Changing a nanobody against an Aliarcobacter GGDEF domain-containing protein

The target, a GGDEF domain-containing protein from Aliarcobacter: MDYFKKVNDNFGHQIGDEVLIESAQVLSKNIRNVDILGRWGGEEFLVICPETKIEDAIKVASHINAAIKLHKFTTYPNTVTISLGVATFSKHIKNVDDIILNADKALYQAKEEGRDKVIAFYE

The starting nanobody, numbered sequentially along its chain: QVQLQESGGGLVQAGGSLRLSCKASGITFSRYQMTWYRQAPGKERELVALILFDGTIMTVDSVKGRFTISRDNVQNTVYLEMNNLKPEDTAVYYCNANDPGRGLDYWGQGTQVTVSS

In silico complex, binder last:
Amino acid sequence: MDYFKKVNDNFGHQIGDEVLIESAQVLSKNIRNVDILGRWGGEEFLVICPETKIEDAIKVASHINAAIKLHKFTTYPNTVTISLGVATFSKHIKNVDDIILNADKALYQAKEEGRDKVIAFYE
Amino acid sequence: QVQLQESGGGLVQAGGSLRLSCKASGITFSRYQMTWYRQAPGKERELVALILFDGTIMTVDSVKGRFTISRDNVQNTVYLEMNNLKPEDTAVYYCNANDPGRGLDYWGQGTQVTVSS
Repeated sequence: MDYFKKVNDNFGHQIGDEVLIESAQVLSKNIRNVDILGRWGGEEFLVICPETKIEDAIKVASHINAAIKLHKFTTYPNTVTISLGVATFSKHIKNVDDIILNADKALYQAKEEGRDKVIAFYE
Repeated sequence: QVQLQESGGGLVQAGGSLRLSCKASGITFSRYQMTWYRQAPGKERELVALILFDGTIMTVDSVKGRFTISRDNVQNTVYLEMNNLKPEDTAVYYCNANDPGRGLDYWGQGTQVTVSS
């Protein structure tokens, strides 16, 4: 979630929590039935895409990014954007923690490069 | 030498139509998500419509049914067909190109659209 502290600072924690709940609902509607959505931290989500190539995971992430920024939130009057990092298994990386670390590196890069974008980790 | 060049803006009467074009060079156009934004005087820039690299289109409710985004990957051009224009559509319209996966992001200089009552 981009600039979420600003949402809380400007509109309070009750509106911020509602933004998170609605964001999770939008994510759930924009992933496949086999995909798994979880909350990773206060303002961060994790989506697991089973048996999915990196190109198809980028498609899922691109749909999520677009859906969030076009969503009209119930109580929050402004546009919300999301940055996404994407990673997949490779023949050299089979540990779940390493995949999450690689996705987090790509997410950090997305935030550093202007937010509101999808970046994939390539080896 | 990435360049995005908008054209097709101008002055039009309410209820009229315009077609904006954004020609891209220096990129592999078919890989890019293309987005139209607009910025009215004294307002923040807002999203109008986008088209993903897989052809998926999303449009904000305020222009839905009136504006249509499309792309021509042979001509490296994205279009915005604007119909039934209203004075509140007056703004500078910007073309944006984003490479999903690599995070590359480019902007055009904008084209002015003015709708008179």

Every structure here was modeled and every binding outcome predicted from those models, not measured.

1. The first variant changed the binder's Leu50 to Gly, Asp54 to Ala and Thr56 to Asp, all in CDR2. It ranked far lower than the parent, the best design so far, which was kept. Leu50 had rested against the target's helical Ala66 and Leu70, while Asp54 hydrogen-bonded to its His63 and Thr56 lay against that ring. The variant could not be placed reliably, and no single change could be blamed.

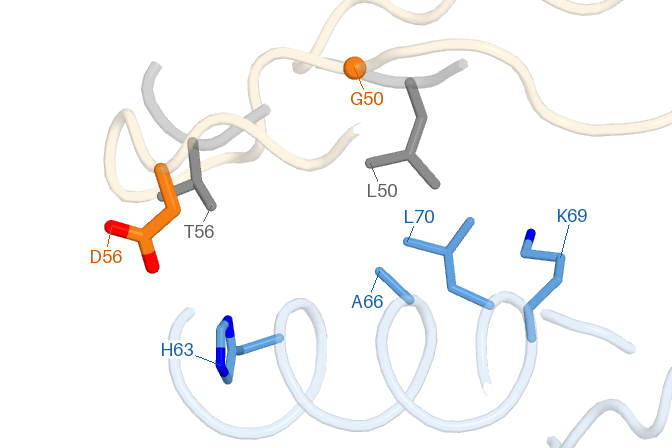
Leu50 to Gly and Thr56 to Asp near the target's His63, Ala66, Lys69 and Leu70, with old side chains gray, new ones orange and target residues blue. Only one of the repeated predictions is pictured each time, with dashes for its possible hydrogen bonds; the text goes by what most predictions agree on, which may be fewer bonds.

2. Changing Pro100 to Tyr in CDR3 was strongly disfavored by the calculation. The proline had only grazed the target's Ile58, Ser62 and Val118, and with tyrosine no dependable complex emerged. Proline restricts the backbone, so it may have held the loop in shape, or the larger ring may have lacked room. Pro100 stayed.

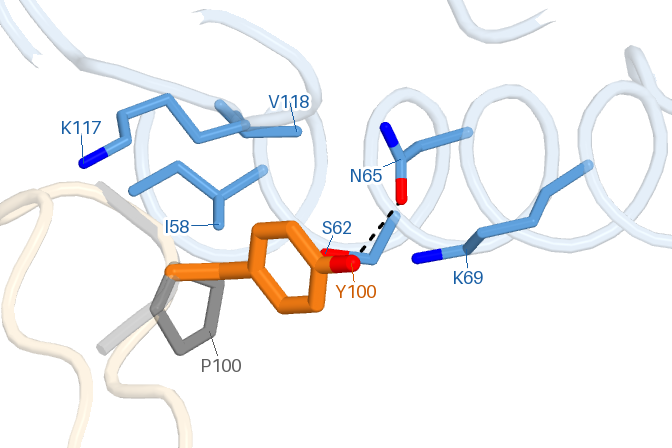
Pro100 to Tyr, with the target's Ile58, Ser62 and Val118.

3. With Leu52 changed to Phe in CDR2, predicted affinity held about level. The ring lay against the target's Ser62 and His63, as leucine had. The binder's framework Tyr37 gained a hydrogen bond to target Lys69, but Leu50 lost touch with target Leu70 and Asp54 lost its bond to His63. Gains and losses may have balanced, and the parent was retained.

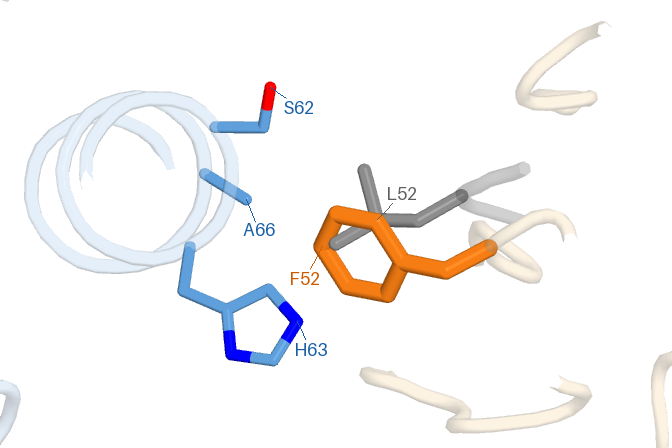
Leu52 to Phe beside the target's Ser62, His63 and Ala66.

4. Gly103 to Leu, in CDR3, ranked much lower and was dropped. The glycine's backbone had hydrogen-bonded to Lys117, in a target loop, whereas the leucine variant found no trustworthy placement. Glycine allows close approach and backbone angles that other residues resist, and the bond probably depended on one or the other.

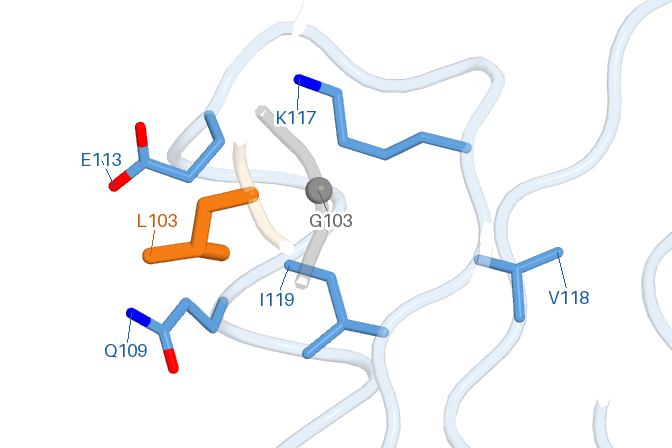
Gly103 to Leu, with the target's Glu113, Lys117, Val118 and Ile119.

5. Predicted affinity fell when Leu52 was changed to Val. Leucine had covered the target's Ser62 and His63, and with valine the modeled arrangement became uncertain. Valine is shorter and branches next to the backbone, so it perhaps could not reach a surface that leucine and phenylalanine both met. The parent stood.

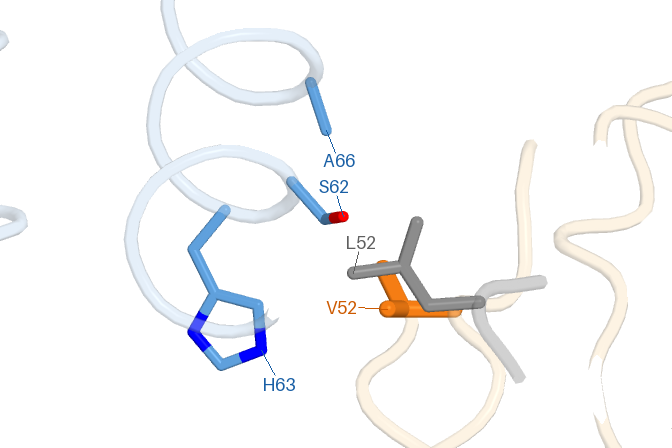
Leu52 to Val, facing the target's Ser62, His63 and Ala66.

6. Gln33 to Glu, in CDR1, was computed to be roughly neutral and was not adopted. Glutamine had brushed the target's Asn65 and Lys69. A negative charge near a lysine might have made a salt bridge, but the glutamate formed no lasting contact, suggesting that this position contributed little.

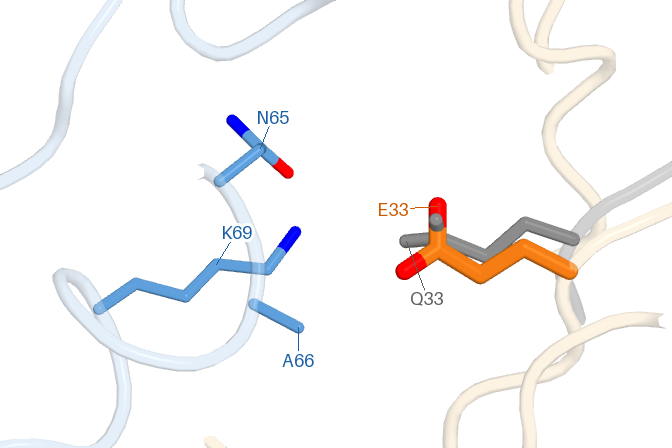
Gln33 to Glu near the target's Asn65, Ala66 and Lys69.

7. Changing Arg102 to Lys in CDR3 left the ranking essentially where it was. Both long, positive side chains only skimmed the target's Glu113, Val118 and Ile119, so the exchange preserved what little was there. The binder's Pro100 settled against target Ile58 without evident benefit, and arginine remained.

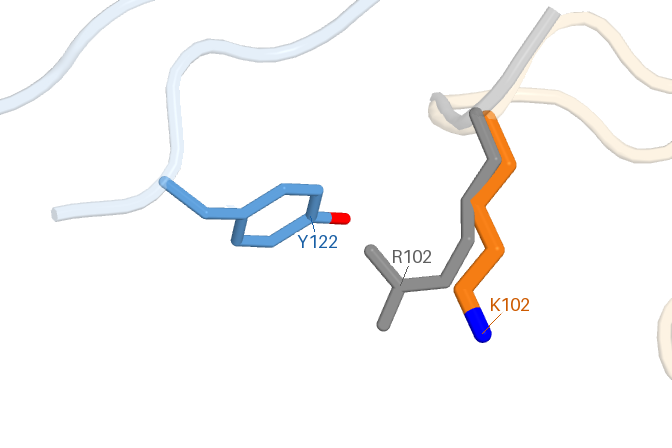
Arg102 to Lys, shown with the target's Tyr122.

8. Thr56 to Gly, in CDR2, was computed to be unfavorable. Threonine had leaned on the target's His63, and glycine, with no side chain, kept no regular contact. That lost surface, perhaps together with a looser loop, was the likely cost. Thr56 was kept.

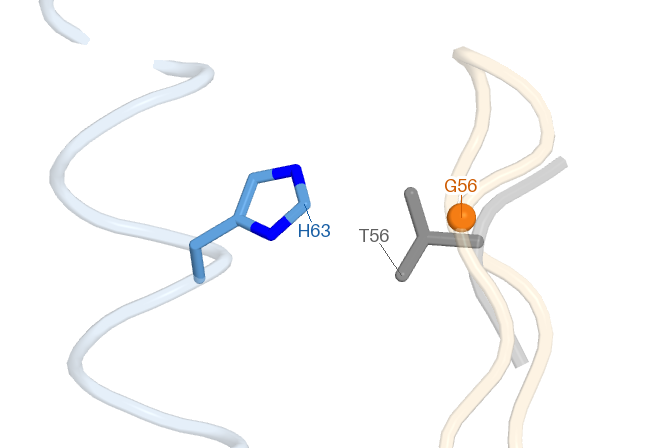
Thr56 to Gly next to the target's His63.

9. The next variant combined Leu52 to Trp, Thr56 to Ile and Arg102 to Thr, and its predicted affinity fell steeply. The parent's Leu52 and Thr56 had both met the target's His63, while Arg102 had been marginal. The variant had no credible docking arrangement and was discarded. Added bulk may have crowded the histidine, though the changes were not tested separately.

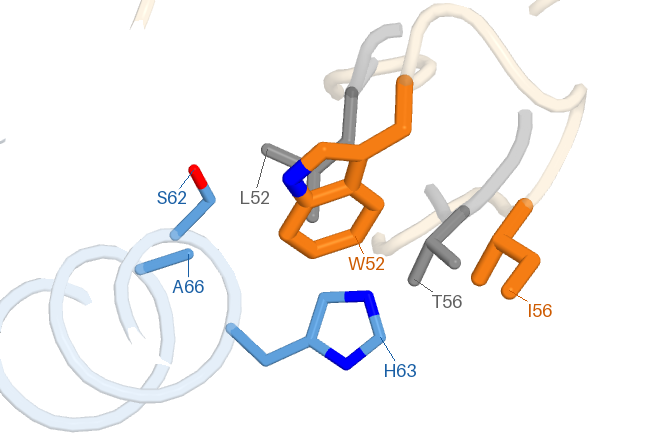
Leu52 to Trp and Thr56 to Ile around the target's Ser62, His63 and Ala66.

10. Asp54 to Ser, Arg102 to Gly and Asp105 to Glu together ranked far below the parent, which stayed. Asp54 had supplied a hydrogen bond to the target's His63, whereas Arg102 and Asp105 had only fleeting contacts, the latter with target Lys117. No reliable complex was obtained. Losing the acid at 54 or loosening CDR3 with another glycine could each have contributed.

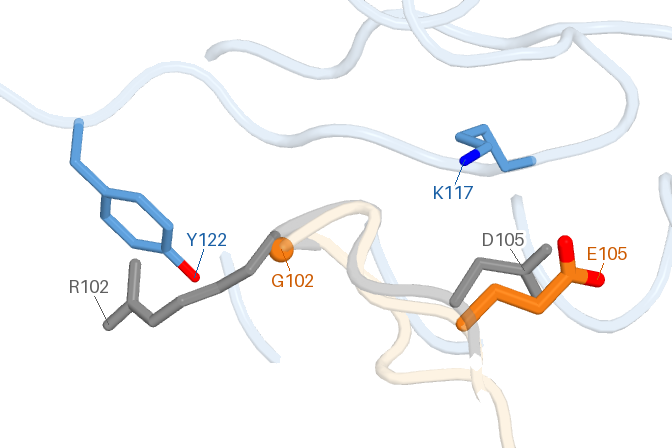
Arg102 to Gly and Asp105 to Glu, with the target's Lys117 and Tyr122.

11. The calculation heavily disfavored Arg31 to Leu in CDR1 combined with Pro100 to Asn and Gly101 to Ser in CDR3. Arg31 had made no persistent contact, but Gly101 had paired backbone to backbone with Val118 and Ala120 on a target strand. The variant's position was left unresolved, and it was set aside. Replacing both proline and glycine plausibly disturbed the loop shape behind that pairing.

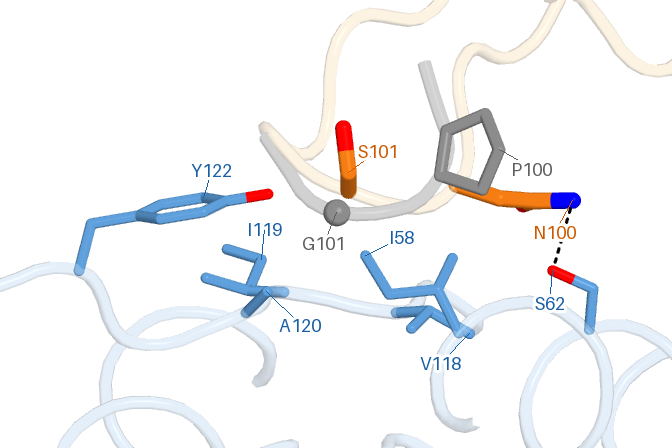
Pro100 to Asn and Gly101 to Ser near the target's Ile58, Ser62, Val118 and Ala120.

12. Phe53 to Leu, in CDR2, ranked higher and became the parent. Phenylalanine had lain against the target's Lys59, yet leucine kept no consistent contact. Elsewhere the binder's Pro100 closed on target Ile58, and Leu50 drew away from target Leu70. The contacts did not readily explain the gain, since the same Pro100 contact had brought no benefit in variant 7.

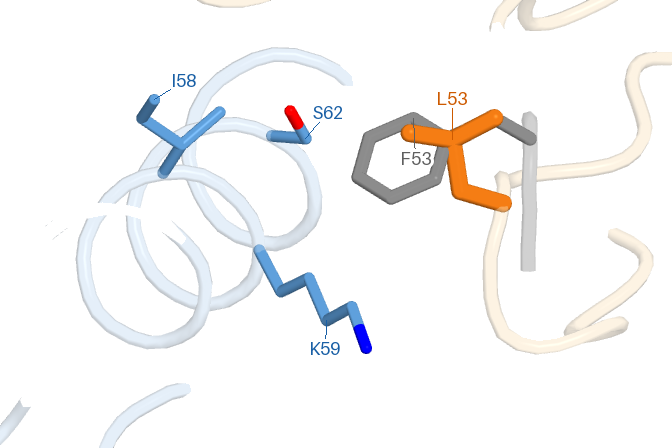
Phe53 to Leu, with the target's Ile58, Lys59 and Ser62.

13. With Met58 to Thr in CDR2, plus Asn98 to Asp and Pro100 to Phe in CDR3, predicted affinity fell sharply. The binder's Met58 had covered the target's Ala66 and Leu70, Pro100 had met its Ile58, and Asn98 had no stable partner. The variant could not be positioned with confidence and was abandoned. An aromatic at 100 echoed variant 2, but the shorter, polar residue at 58 could also have mattered.

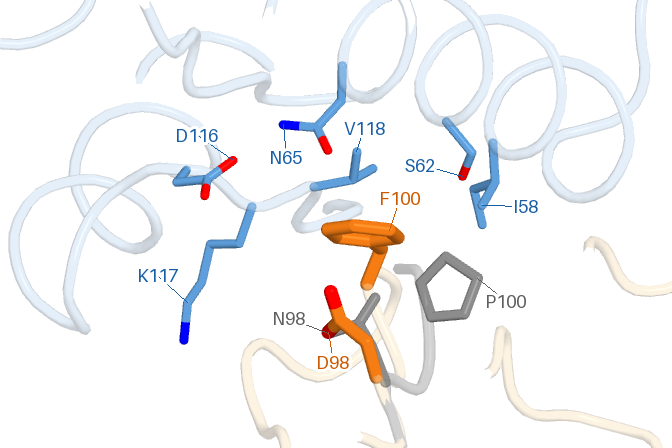
Pro100 to Phe and Asn98 to Asp, laid onto the parent's pose near the target's Ile58, Ser62, Lys117 and Val118.

14. Leu50 to Val was favored by the calculation and was carried forward. Leucine had pressed against the target's Ala66, which valine only just reached. Contact alone therefore did not account for the result. A smaller hydrophobic side chain may have let its neighbors sit more comfortably on the helix.

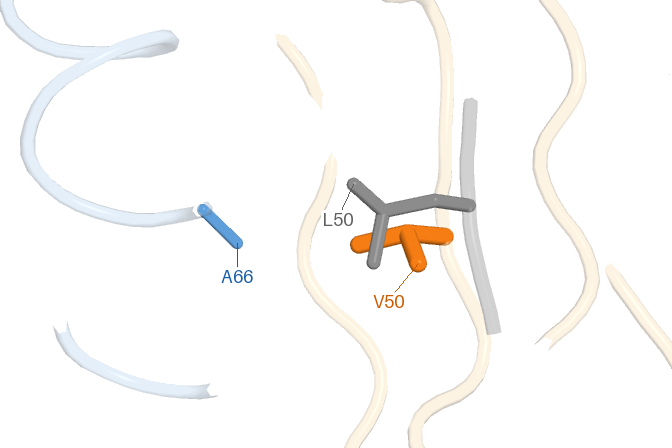
Leu50 to Val opposite the target's Ala66.

15. For Leu52 to Tyr, the computed outcome was very unfavorable. In this parent leucine rested on the target's His63, and with tyrosine no convincing complex formed. Phenylalanine had been tolerated, albeit in an earlier parent, which pointed to the extra hydroxyl: it may have lacked space or a hydrogen-bonding partner. The parent was unchanged.

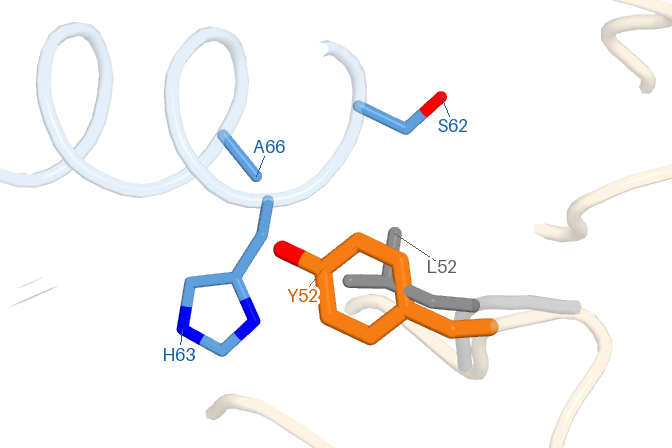
Leu52 to Tyr, laid onto the parent's pose beside the target's Ser62, His63 and Ala66.

16. Leu52 to Phe and Asp54 to Glu in CDR2, with Asp99 to Leu in CDR3, ranked higher, and this variant became the parent. Phe52 spread across the target's Ser62, His63 and Ala66, where leucine had met only His63. Asp54 had by now merely brushed target Lys59, and the longer glutamate hydrogen-bonded to His63. Neither residue at 99 held a contact. The binder's framework Glu44 also gained hydrogen bonds to target Thr79, including its backbone, and Arg102 came to lie on target Tyr122, while Pro100 left Ile58. Phe52 alone had earlier been neutral, and the credit could not be divided.

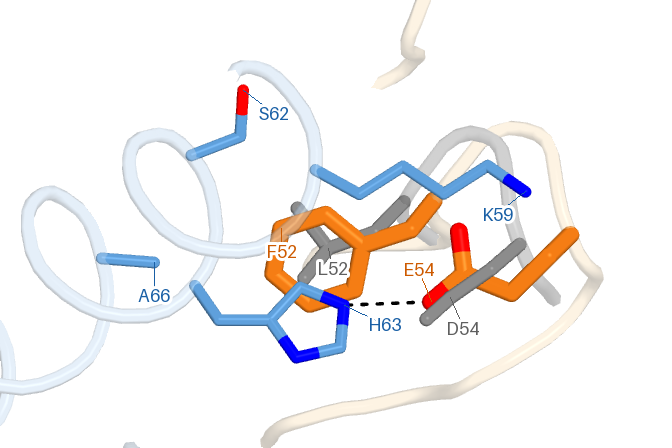
Leu52 to Phe and Asp54 to Glu, with the target's Lys59, Ser62, His63 and Ala66.

17. Phe52 to Tyr, Gly101 to Gln and Arg102 to Tyr were strongly disfavored as a set, and none was retained. The parent had Phe52 on the target helix, Gly101 backbone-bonded to target Ala120 and Arg102 against target Tyr122. The variant gave no dependable model. Tyrosine at 52 had already fared badly alone, so the cost of the CDR3 changes remained unknown.

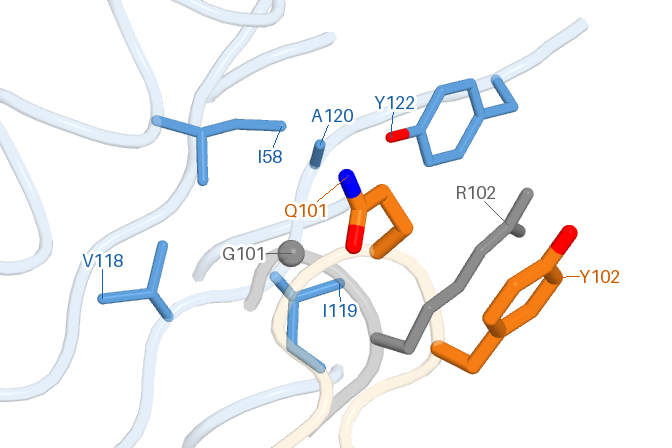
Gly101 to Gln and Arg102 to Tyr, laid onto the parent's pose near the target's Val118, Ala120 and Tyr122.

18. When Glu54 was changed to Val, predicted affinity fell a long way. Valine lay against the target's Lys59, but its side chain could not replace the hydrogen bond to His63. This isolated change suggested that an acidic, hydrogen-bonding group suited the spot much better than a short hydrophobic one. Glu54 stayed.

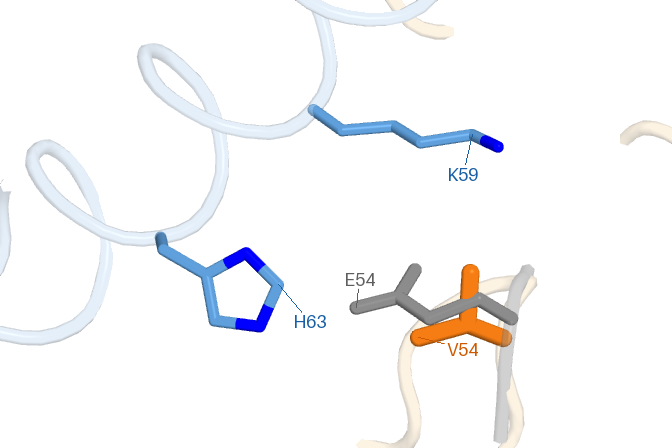
Glu54 to Val, with the target's Lys59 and His63.

19. Val50 to Ile, Phe52 to Met and Glu54 to Tyr ranked far lower, leaving the parent in place. Ile50 met the target's Ala66 more fully, but Met52 kept only His63 from the patch phenylalanine had covered. Tyr54 lay along target Lys59 and hydrogen-bonded to its backbone, giving up the bond to His63. The binder's Glu44 also lost its bonds to target Thr79. The new contacts apparently did not repay these losses, though no change was isolated.

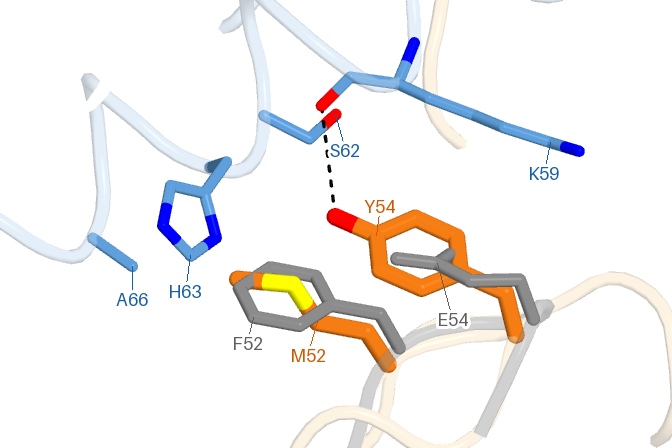
Phe52 to Met and Glu54 to Tyr near the target's Lys59, Ser62, His63 and Ala66.

The best design was variant 16, which carried Leu50 to Val, Leu52 to Phe, Phe53 to Leu, Asp54 to Glu and Asp99 to Leu. It ranked far higher than the starting nanobody, with moderate confidence in its predicted interface.

Its sequence was: QVQLQESGGGLVQAGGSLRLSCKASGITFSRYQMTWYRQAPGKERELVAVIFLEGTIMTVDSVKGRFTISRDNVQNTVYLEMNNLKPEDTAVYYCNANLPGRGLDYWGQGTQVTVSS

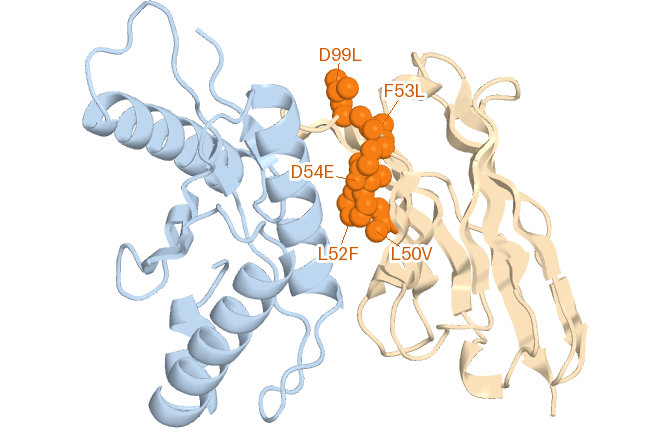
The whole final complex, with the target pale blue, the binder pale orange and side chains that differ from the start as orange spheres.

What the predictions favored against this target was, first, a well-fitted cover for its helical face from Ser62 to Leu70. Around the target's His63, that meant phenylalanine or leucine at binder position 52, a hydrogen-bonding acid at 54, and threonine rather than glycine at 56. The binder's hydrophobic Met58 spanned the target's His63, Ala66, Ala67 and Leu70, and framework Leu47 and Val60 also met Leu70. Polar framework residues added hydrogen bonds, Tyr37 to target Lys69 and Glu44 to target Thr79, though neither was varied. At binder positions 50 and 53, the smaller valine and leucine were favored despite making less contact.

Second, the predictions favored leaving the CDR3 backbone as it was, with Pro100 retained, Gly101 bonded to the target's Ala120, Gly103 bonded to its Lys117, and Arg102 lying on its Tyr122. The single changes they argued against were valine or tyrosine at 52, valine at 54, glycine at 56, tyrosine at 100 and leucine at 103. Replacing Gly101 was also disfavored, but only ever in combination with other changes.